# Side-chain swaps in a nanobody designed against a Thermoactinomyces FeS cluster biogenesis protein

The starting design was a nanobody (VHH) modelled against an FeS cluster biogenesis domain-containing protein from Thermoactinomyces, possibly a single domain of it. All structures and effects on binding described here were computed, not measured.

Target sequence: MEISDLAAGKLHWLLYQEQQSENHPLGVKIVSLTSGCNSPVYALEITETDPACEQENIKGIPFMWQAGEKEWIQGLKIDYDPVRRKFSLTHQHPPRMPDCPIA

Starting nanobody: QVQLVESGGGLVQAGGSLRLSCAASRSDIKLSTMGWYRQAPGKQRELVADISDDGRTNYADSVKGRFTIARDNAKNTAYLQMNSLKPEDTAVYYCNAEFKGIDSPELWGQGTQVTVSS

Folding the sequences together gives this model.
């Protein structure tokens, strides 16, 4: 999993802002969203750290994801578009969905 | 992986009732607003009802007093109780939820048909 310096800086700022209103440690949870046989869409959630999740610290950011999803996460690239003010989560070769036929 | 699973649609006579359910496939994620939209043939999709994670509700004028939305946050499930159904309520009903995360991505169900016969 890779994250650009711009995206990392933005996530640090968002974590700092959210931590001001929370009294428990926060991290960045990666969630795969699916709509059937299409490639998954990835989303980021700032939430309380969960010992049941797998974790990886990248550029000082505590990333976490549901246990057993590392194959879905390992090729993920996280960037930030400052013009659109949106994160970009892309995967060149996402894992094949278990229930879908090839192509 | 997270998807919305809808149930409860079908055919009902005018004046009858149906209860729609929409469950996220996982309970470990956080959803902000959940709700239903509907689309009849030849018409634009319209909001029917939504409910925020703190329980605030919003209804289309055409369903106020007849429809009730509720949610169970522990199960990430929303319910739409539809009473006093009319033929004009005939439509495909789509569950919608907003993921409580960065950039607030939306989830949509596949839709369930509600048909109200006279």
């Amino acid at each position: 999993m890779e994250i650009s310096d711009l995206a990392a800086g933005k996530l640090h700022w968002l974590l700092y802002q959210e931590q001001q209103s929370e009294n428990h440690p926060l991290g960045v949870k990666i969630v795969s969203l699916t709509s059937g046989c299409n490639s998954p869409v990835y989303a980021l959630e700032i939430t309380e750290t969960d010992p049941a999740c797998e974790q990886e610290n990248i550029k000082g950011i505590p990333f976490m994801w549901q246990a057993g999803e590392k194959e879905w996460i390992q090729g993920l690239k996280i960037d930030y578009d400052p013009v659109r003010r949106k994160f970009s989560l892309t995967h060149q070769h996402p894992p094949r969905m278990p229930d879908c036929p090839i192509a | 992986q997270v998807q919305l699973v809808e149930s409860g649609g079908g055919l009902v006579q005018a004046g009858g009732s149906l209860r729609l359910s929409c469950a996220a496939s996982r309970s470990d994620i956080k959803l902000s607003t959940m709700g239903w939209y509907r689309q009849a043939p030849g018409k634009q999709r319209e909001l029917v009802a939504d409910i925020s994670d703190d329980g605030r509700t919003n209804y289309a004028d055409s369903v106020k007093g007849r429809f009730t939305i509720a949610r169970d946050n522990a199960k990430n499930t929303a319910y739409l109780q539809m009473n006093s159904l009319k033929p004009e309520d005939t439509a495909v009903y789509y569950c919608n939820a907003e993921f409580k995360g960065i950039d607030s991505p939306e989830l949509w169900g596949q839709g369930t048909q509600v048909t109200v016969s006279s």

Numbering is sequential along each chain rather than by an antibody scheme, and residues belong to the nanobody unless marked as the target's.

The nanobody lay mainly against the target's strands. Framework residue Val2 formed backbone hydrogen bonds with target Ser32 and Thr34. In CDR1, Arg26 and Asp28 made salt bridges with target Glu69 and Lys29, respectively. In CDR3, Ile102 sat among hydrophobic target side chains, while Pro105 and Leu107 rested on target Leu33.

Each variant was built from, and compared with, the best design so far, called the parent.

## Variant 1

The swap p.Lys30Glu left the predicted stability of the complex about unchanged and was not kept. Lys30 in CDR1 had packed against target Glu45 and hydrogen-bonded to target Thr47. Glutamate lost both contacts and put a negative charge near target Glu45, so the lysine apparently contributed little.

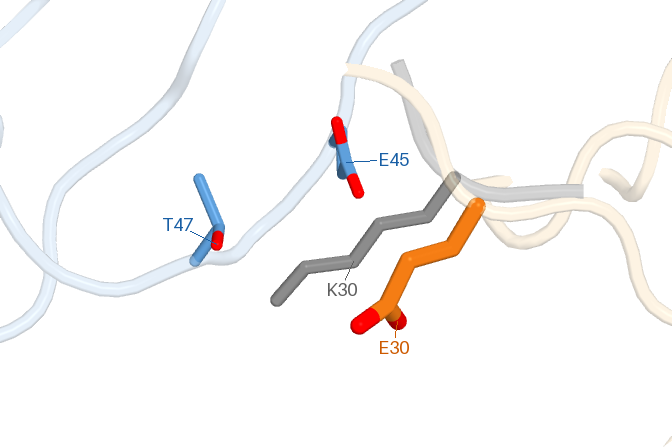
The p.Lys30Glu swap near target Glu45 and Thr47, with the old side chain gray, the new one orange and target residues blue. Dashes in these pictures mark polar contacts in a single prediction; only those that persist from model to model count as bonds in the text.

## Variant 2

The calculation disfavored p.Asp28Ser + p.Phe99Ser, which could not be placed confidently on the target. Asp28 had held target Lys29 through a salt bridge and a backbone hydrogen bond, and Phe99 in CDR3 had covered target Val31, Ala43 and Glu45. The serines removed a charge and a broad nonpolar surface, and either loss may have mattered.

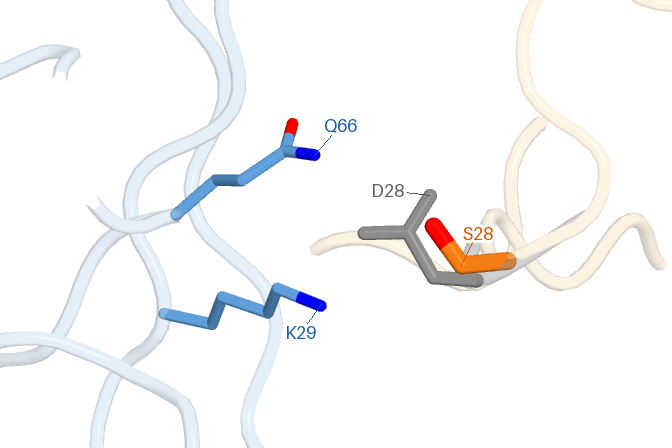
The p.Asp28Ser swap with target Lys29 and Gln66, the variant overlaid on the parent's pose.

## Variant 3

The pair p.Ile29Val + p.Phe99Leu was predicted to destabilize the complex. Ile29 in CDR1 and Phe99 had both touched target Val31. Their replacements were hydrophobic but smaller, which may have thinned the shared packing, although the modelled pose was too uncertain to show this.

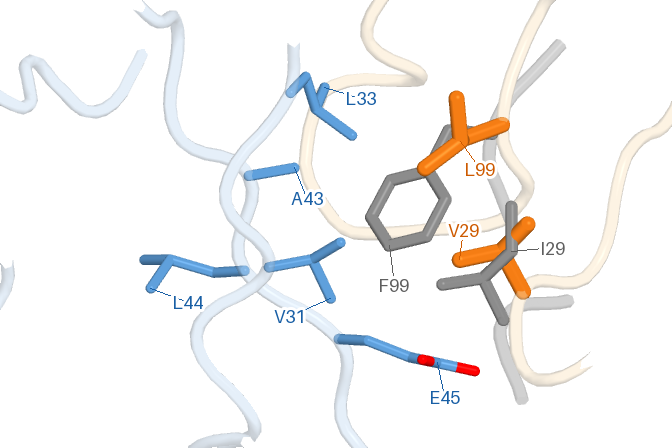
The p.Phe99Leu and p.Ile29Val swaps with target Val31, Leu33, Ala43, Leu44 and Glu45.

## Variant 4

Combining p.Asp28Tyr + p.Asp103Ser was disfavored by the calculation, and no reliable pose emerged. Tyrosine could not reproduce the salt bridge from Asp28 to target Lys29. Asp103 in CDR3 had packed against target Lys86 and hydrogen-bonded to the backbone of target Phe87, which the shorter serine might not reach.

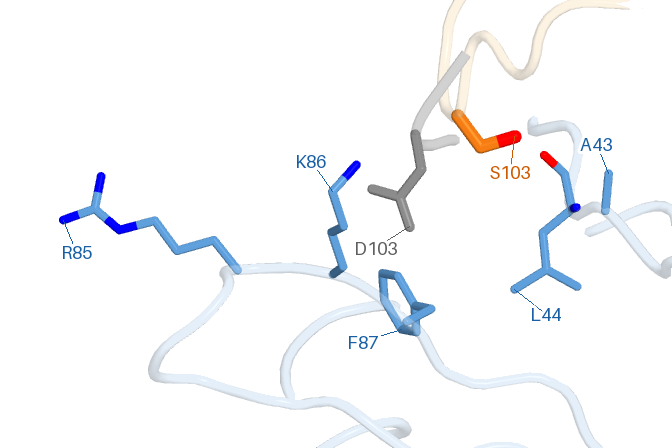
The p.Asp103Ser swap with target Arg85, Lys86 and Phe87, the variant overlaid on the parent's pose.

## Variant 5

With p.Asp103Asn + p.Glu106Asp, the complex was predicted to be destabilized, and its arrangement was uncertain. Asparagine removed the negative charge beside target Lys86, while aspartate shortened a CDR3 side chain that had no consistent target contact. The contacts did not reveal which conservative change was responsible.

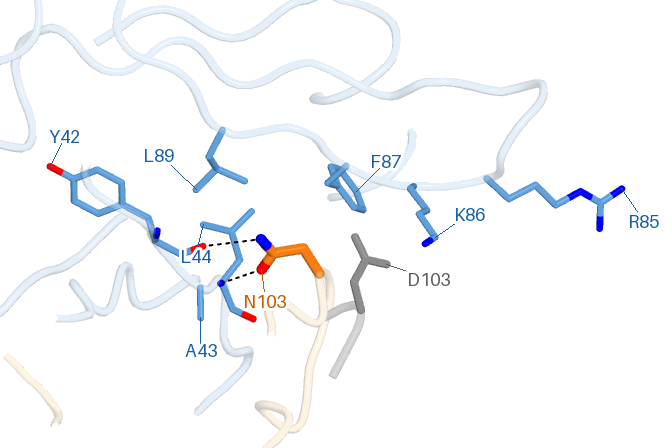
The p.Asp103Asn swap with target Tyr42, Leu44, Lys86 and Phe87.

## Variant 6

The triple swap p.Ile29Val + p.Phe99Arg + p.Ile102Thr was disfavored by the calculation and gave no dependable pose. Ile102 had packed against target Leu14, Leu44, Ile46 and Phe87, and threonine's hydroxyl probably suited that oily pocket poorly. However, the other swaps shrank one side chain and charged another beside target Val31, so the cause was not isolated.

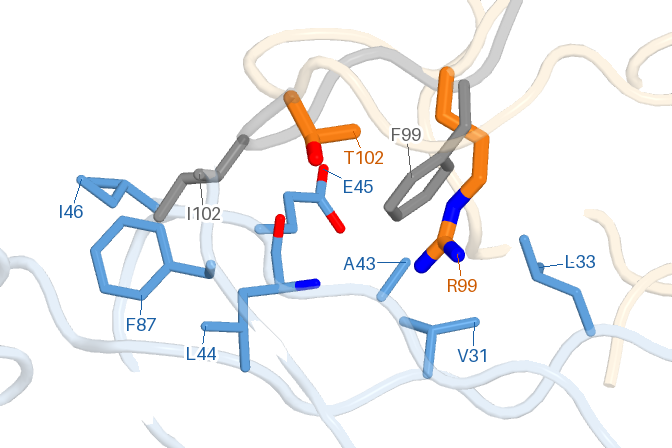
The p.Ile102Thr and p.Phe99Arg swaps with target Val31, Leu44, Ile46 and Phe87, the variant overlaid on the parent's pose.

## Variant 7

The calculation was essentially indifferent to p.Asp28Asn + p.Lys30Thr, and the starting design remained the parent. Neither new residue held a consistent contact, so the links to target Lys29, Glu45 and Thr47 disappeared, while Pro105 gained packing on target Ala43. The Asp28 salt bridge thus seemed dispensable, directing suspicion toward the accompanying swaps in variants 2 and 4.

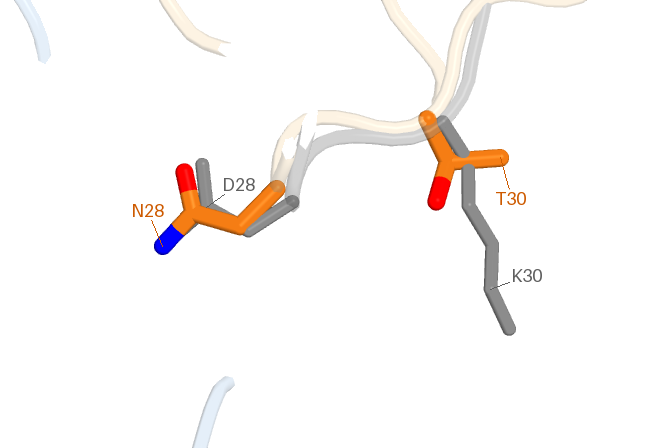
The p.Asp28Asn and p.Lys30Thr swaps, with the parent overlaid on the variant's pose and no target residue close enough to draw.

## Variant 8

The single swap p.Leu31Ile was predicted to stabilize the complex and was carried forward. Neither side chain at this CDR1 position consistently touched the target. Elsewhere, Gln1 gained a hydrogen bond to target Ser32, and Pro105 and Leu107 gained packing on target Ala43 and Thr34, respectively. Phe99 lost its three original contacts. Isoleucine, which branches closer to the backbone, may have acted indirectly by adjusting how the loops sat.

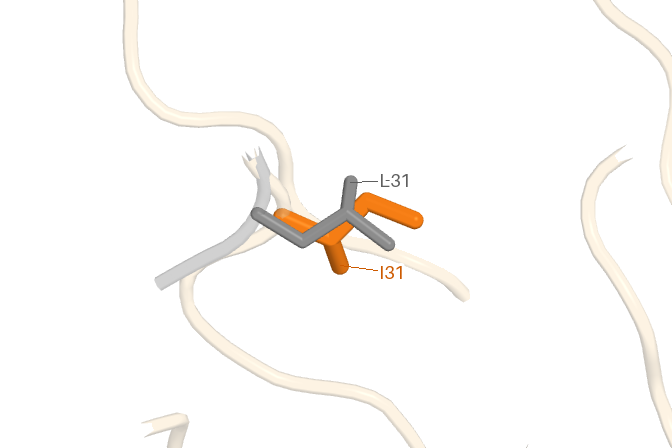
The p.Leu31Ile swap, with no target residue close enough to draw.

## Variant 9

The calculation strongly disfavored p.Lys100Asn + p.Leu107Asp and could not settle on a pose. Lys100 in CDR3 had only grazed target Glu45, whereas Leu107 had lain across target Leu33, Thr34 and Ser35. Placing a carboxylate against that uncharged patch was the likelier problem, though the swaps were not separated.

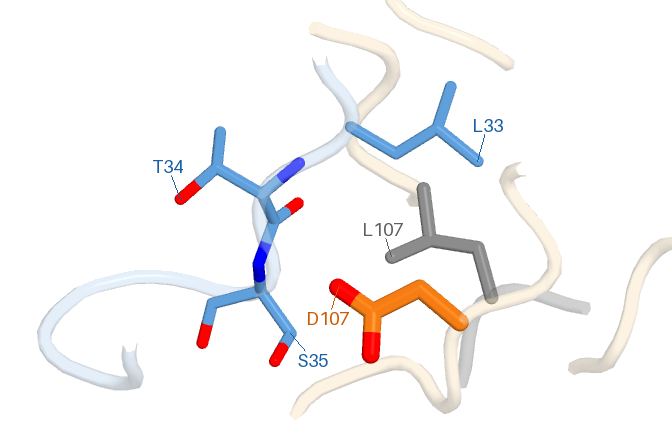
The p.Leu107Asp swap with target Leu33, Thr34 and Ser35, the variant overlaid on the parent's pose.

## Variant 10

A large destabilization was predicted for p.Gly101Pro + p.Pro105Tyr, whose placement was unreliable. Gly101 had brushed target Leu44 and Glu45, and Pro105 had rested on target Ala43. Because proline restricts the backbone, adding one and removing another could have reshaped CDR3, and tyrosine also demanded much more room.

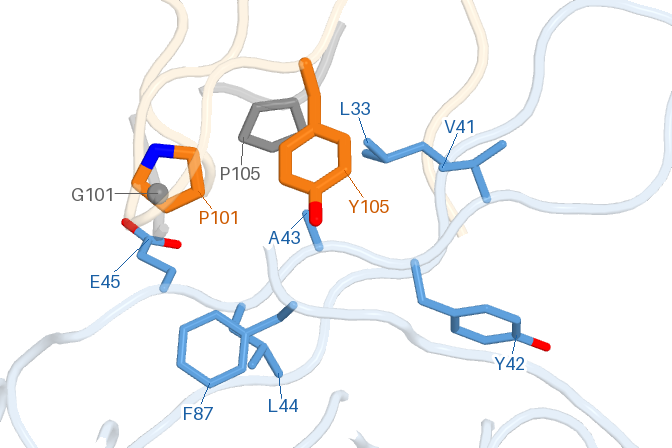
The p.Pro105Tyr and p.Gly101Pro swaps with target Leu33, Ala43, Leu44 and Glu45.

## Variant 11

The pair p.Arg26His + p.Leu107Gln was heavily disfavored by the calculation, with no trustworthy pose. Arg26 had packed against target Gln66 and paired with target Glu69, a role poorly suited to the shorter, mostly neutral histidine. Glutamine put a polar group where leucine had covered target Leu33, echoing variant 9. Either swap could have contributed.

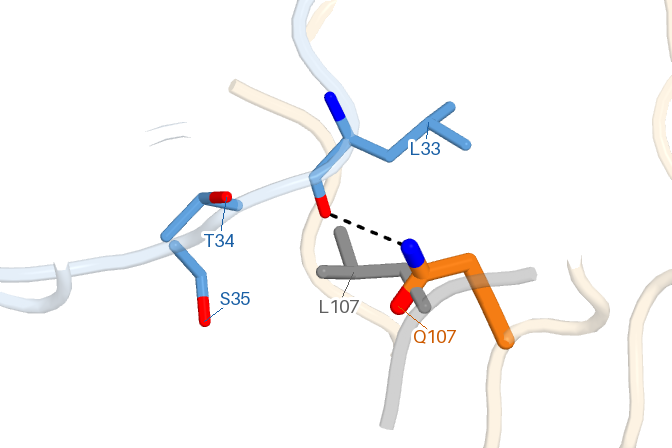
The p.Leu107Gln swap with target Leu33, Thr34 and Ser35.

## Variant 12

On its own, p.Ile102Glu was predicted to destabilize the complex severely, leaving the pose undetermined. Ile102 had occupied the pocket of target Leu14, Leu44, Ile46 and Phe87, with its backbone hydrogen-bonded to that of target Leu44. The loss could be assigned to this position, and probably reflected the cost of exchanging hydrophobic packing for a charge in nonpolar surroundings.

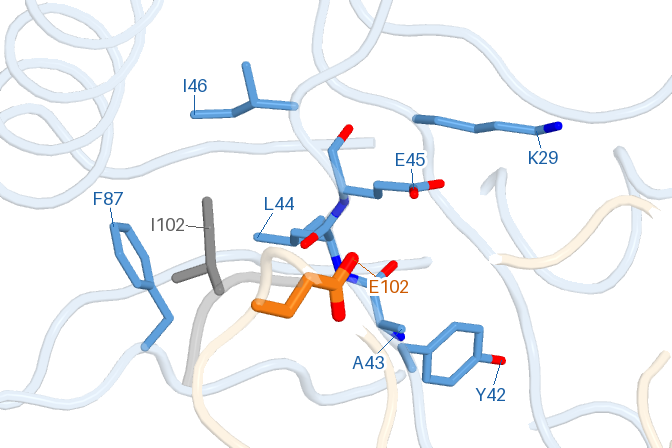
The p.Ile102Glu swap with target Leu44, Ile46 and Phe87, the variant overlaid on the parent's pose.

## Variant 13

The calculation disfavored p.Ile29Leu + p.Asp103Pro + p.Leu107Phe and offered no firm placement. Proline lacked the polar side chain with which Asp103 had engaged the backbone of target Phe87. The other swaps preserved hydrophobicity but changed the shapes presented to target Val31 and Leu33. Their separate effects were unresolved.

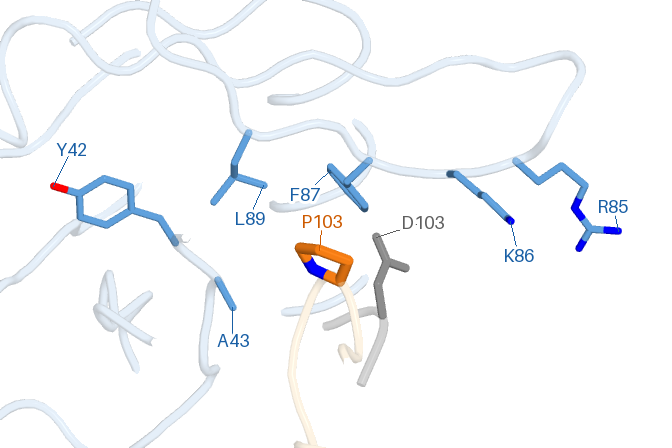
The p.Asp103Pro swap with target Tyr42, Arg85, Lys86 and Phe87.

## Variant 14

For p.Gly101Leu + p.Ile102Leu, the prediction was a marked destabilization, without a credible pose. The first leucine added bulk and reduced backbone freedom near target Leu44 and Glu45. The second changed the branching of the side chain in the hydrophobic pocket. That pocket may be selective for shape, but the neighboring swap prevented a firm conclusion.

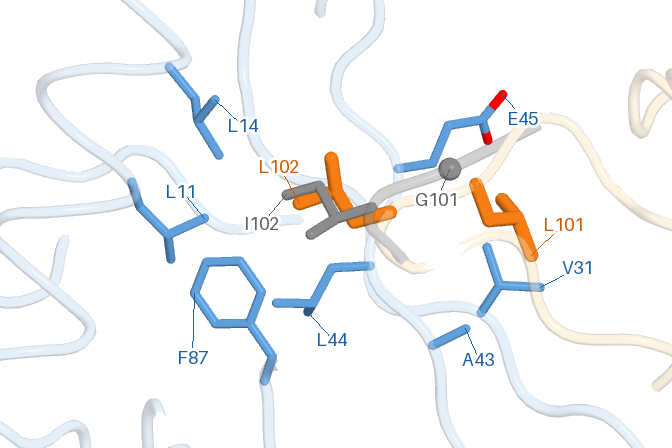
The p.Ile102Leu and p.Gly101Leu swaps with target Leu14, Leu44, Glu45 and Phe87.

## Variant 15

The combination p.Asp103Asn + p.Leu107Ile was favored by the calculation and became the parent. Residue 103 left target Lys86 and Phe87, hydrogen-bonding instead to the backbone of target Tyr42 and Leu44 and packing on the latter. An amide can donate such bonds, which a carboxylate cannot. Ile107 kept target Leu33 and Thr34 but released Ser35.

Nearby, Pro105 gained packing on target Leu33 and Tyr42, and framework Trp108 formed a backbone hydrogen bond to target Ser35, while Gln3 lost touch with target Thr34. Asn103 had also appeared in the disfavored variant 5, so the gain may have depended on Ile107 or the altered background.

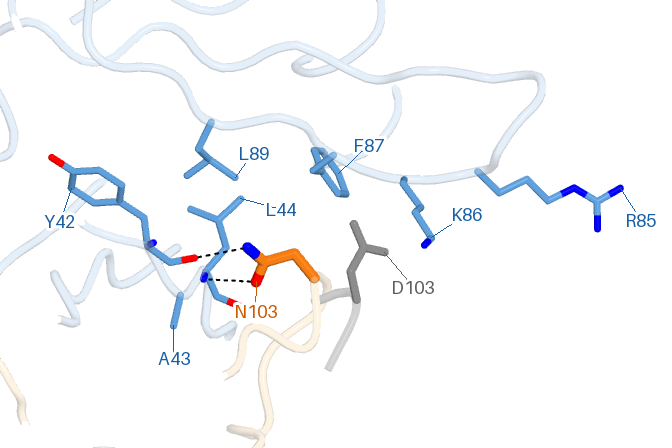
The p.Asp103Asn swap with target Tyr42, Leu44, Lys86 and Phe87.

## Variant 16

The swaps p.Ile29Val + p.Asn103Asp + p.Glu106Gln were predicted to stabilize the complex, and all were carried forward. Asp103 returned to target Lys86 and the backbone of target Phe87. Val29 still packed on target Val31, and Gln106, like the glutamate, barely reached target Val41. Lys30 gained hydrogen bonds to target Glu45 and Thr47, whereas Gln1 lost its bond to target Glu69 and Pro105 left target Tyr42.

No single swap could be credited. The result did suggest that Asn103 was unnecessary, and that Val29 had not been the main liability in variants 3 and 6.

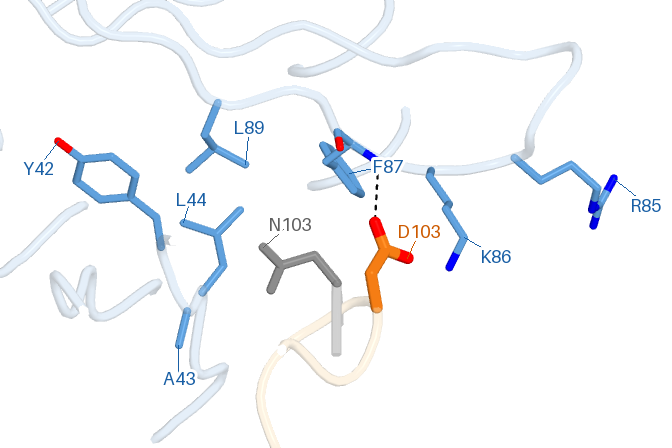
The p.Asn103Asp swap with target Tyr42, Leu44, Lys86 and Phe87.

## Variant 17

The single swap p.Pro105Ile was strongly disfavored by the calculation. Isoleucine retained proline's packing on target Leu33 and Ala43 and added target Val41. Gln1 regained its backbone hydrogen bond to target Glu69, while Lys30 lost one to target Glu45. These contacts did not explain so large a loss. Proline may have held CDR3 in a suitable shape, which would also fit variant 10.

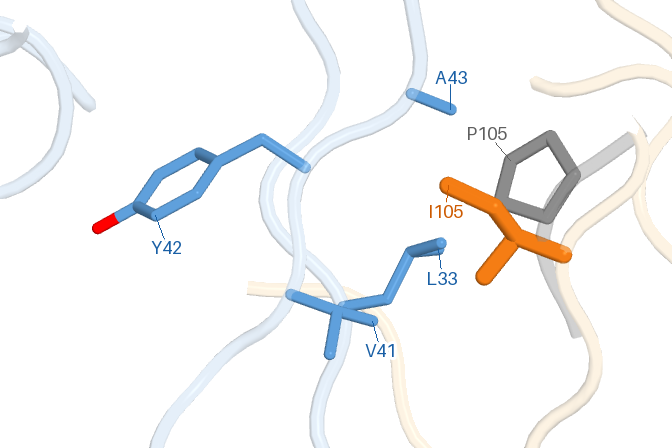
The p.Pro105Ile swap with target Leu33, Val41, Tyr42 and Ala43.

## Variant 18

No appreciable change in stability was predicted for p.Arg26Lys + p.Lys30Leu + p.Gly101Met, so the parent was retained. Lys26 hydrogen-bonded to target Gln66 but lacked the salt bridge to target Glu69. Leu30 lost the lysine's hydrogen bonds and only skimmed target Glu45. Met101 packed on target Val31, Leu33 and Glu45, which glycine could not do, and Trp108 gained a backbone hydrogen bond to target Gly36. These gains may have offset the CDR1 losses.

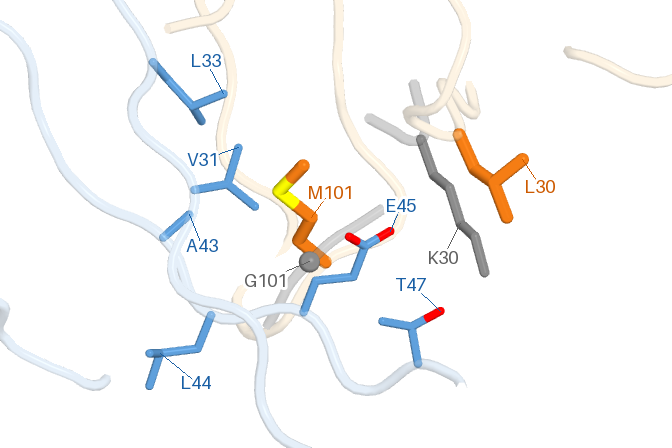
The p.Gly101Met and p.Lys30Leu swaps with target Val31, Leu33, Glu45 and Thr47.

## Final design and target preferences

Variant 16 was the best design overall, differing from the start by p.Ile29Val + p.Leu31Ile + p.Glu106Gln + p.Leu107Ile. The calculation favored it by a wide margin over the starting design and modelled its interface with confidence.

Final nanobody: QVQLVESGGGLVQAGGSLRLSCAASRSDVKISTMGWYRQAPGKQRELVADISDDGRTNYADSVKGRFTIARDNAKNTAYLQMNSLKPEDTAVYYCNAEFKGIDSPQIWGQGTQVTVSS

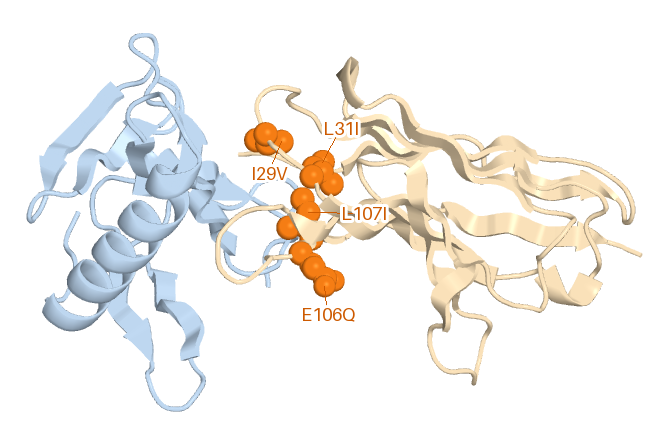
The final complex, with the target pale blue, the nanobody pale orange and side chains differing from the start as orange spheres.

The predictions favored hydrophobic packing on the target's strands, framed by backbone hydrogen bonds from Val2, Ile102 and Trp108. The clearest preferences were for isoleucine at 102, in the pocket around target Leu44 and Phe87, and proline at 105, over target Leu33 and Ala43. Isoleucine at 31 was favored despite making no consistent contact.

Evidence from combined swaps pointed to an aliphatic residue at 107, valine or isoleucine at 29, and aspartate or asparagine at 103. Phe99, which finally rested on target Leu33, was never replaced in a favored variant. The charges at 26, 28 and 30 appeared more negotiable, and position 101 could accommodate methionine.

The changes to avoid, according to the predictions, were a charge in the pocket at 102 and loss of the proline at 105, even for a residue making more contacts. Polar side chains at 102 or 107 were probably also unfavorable.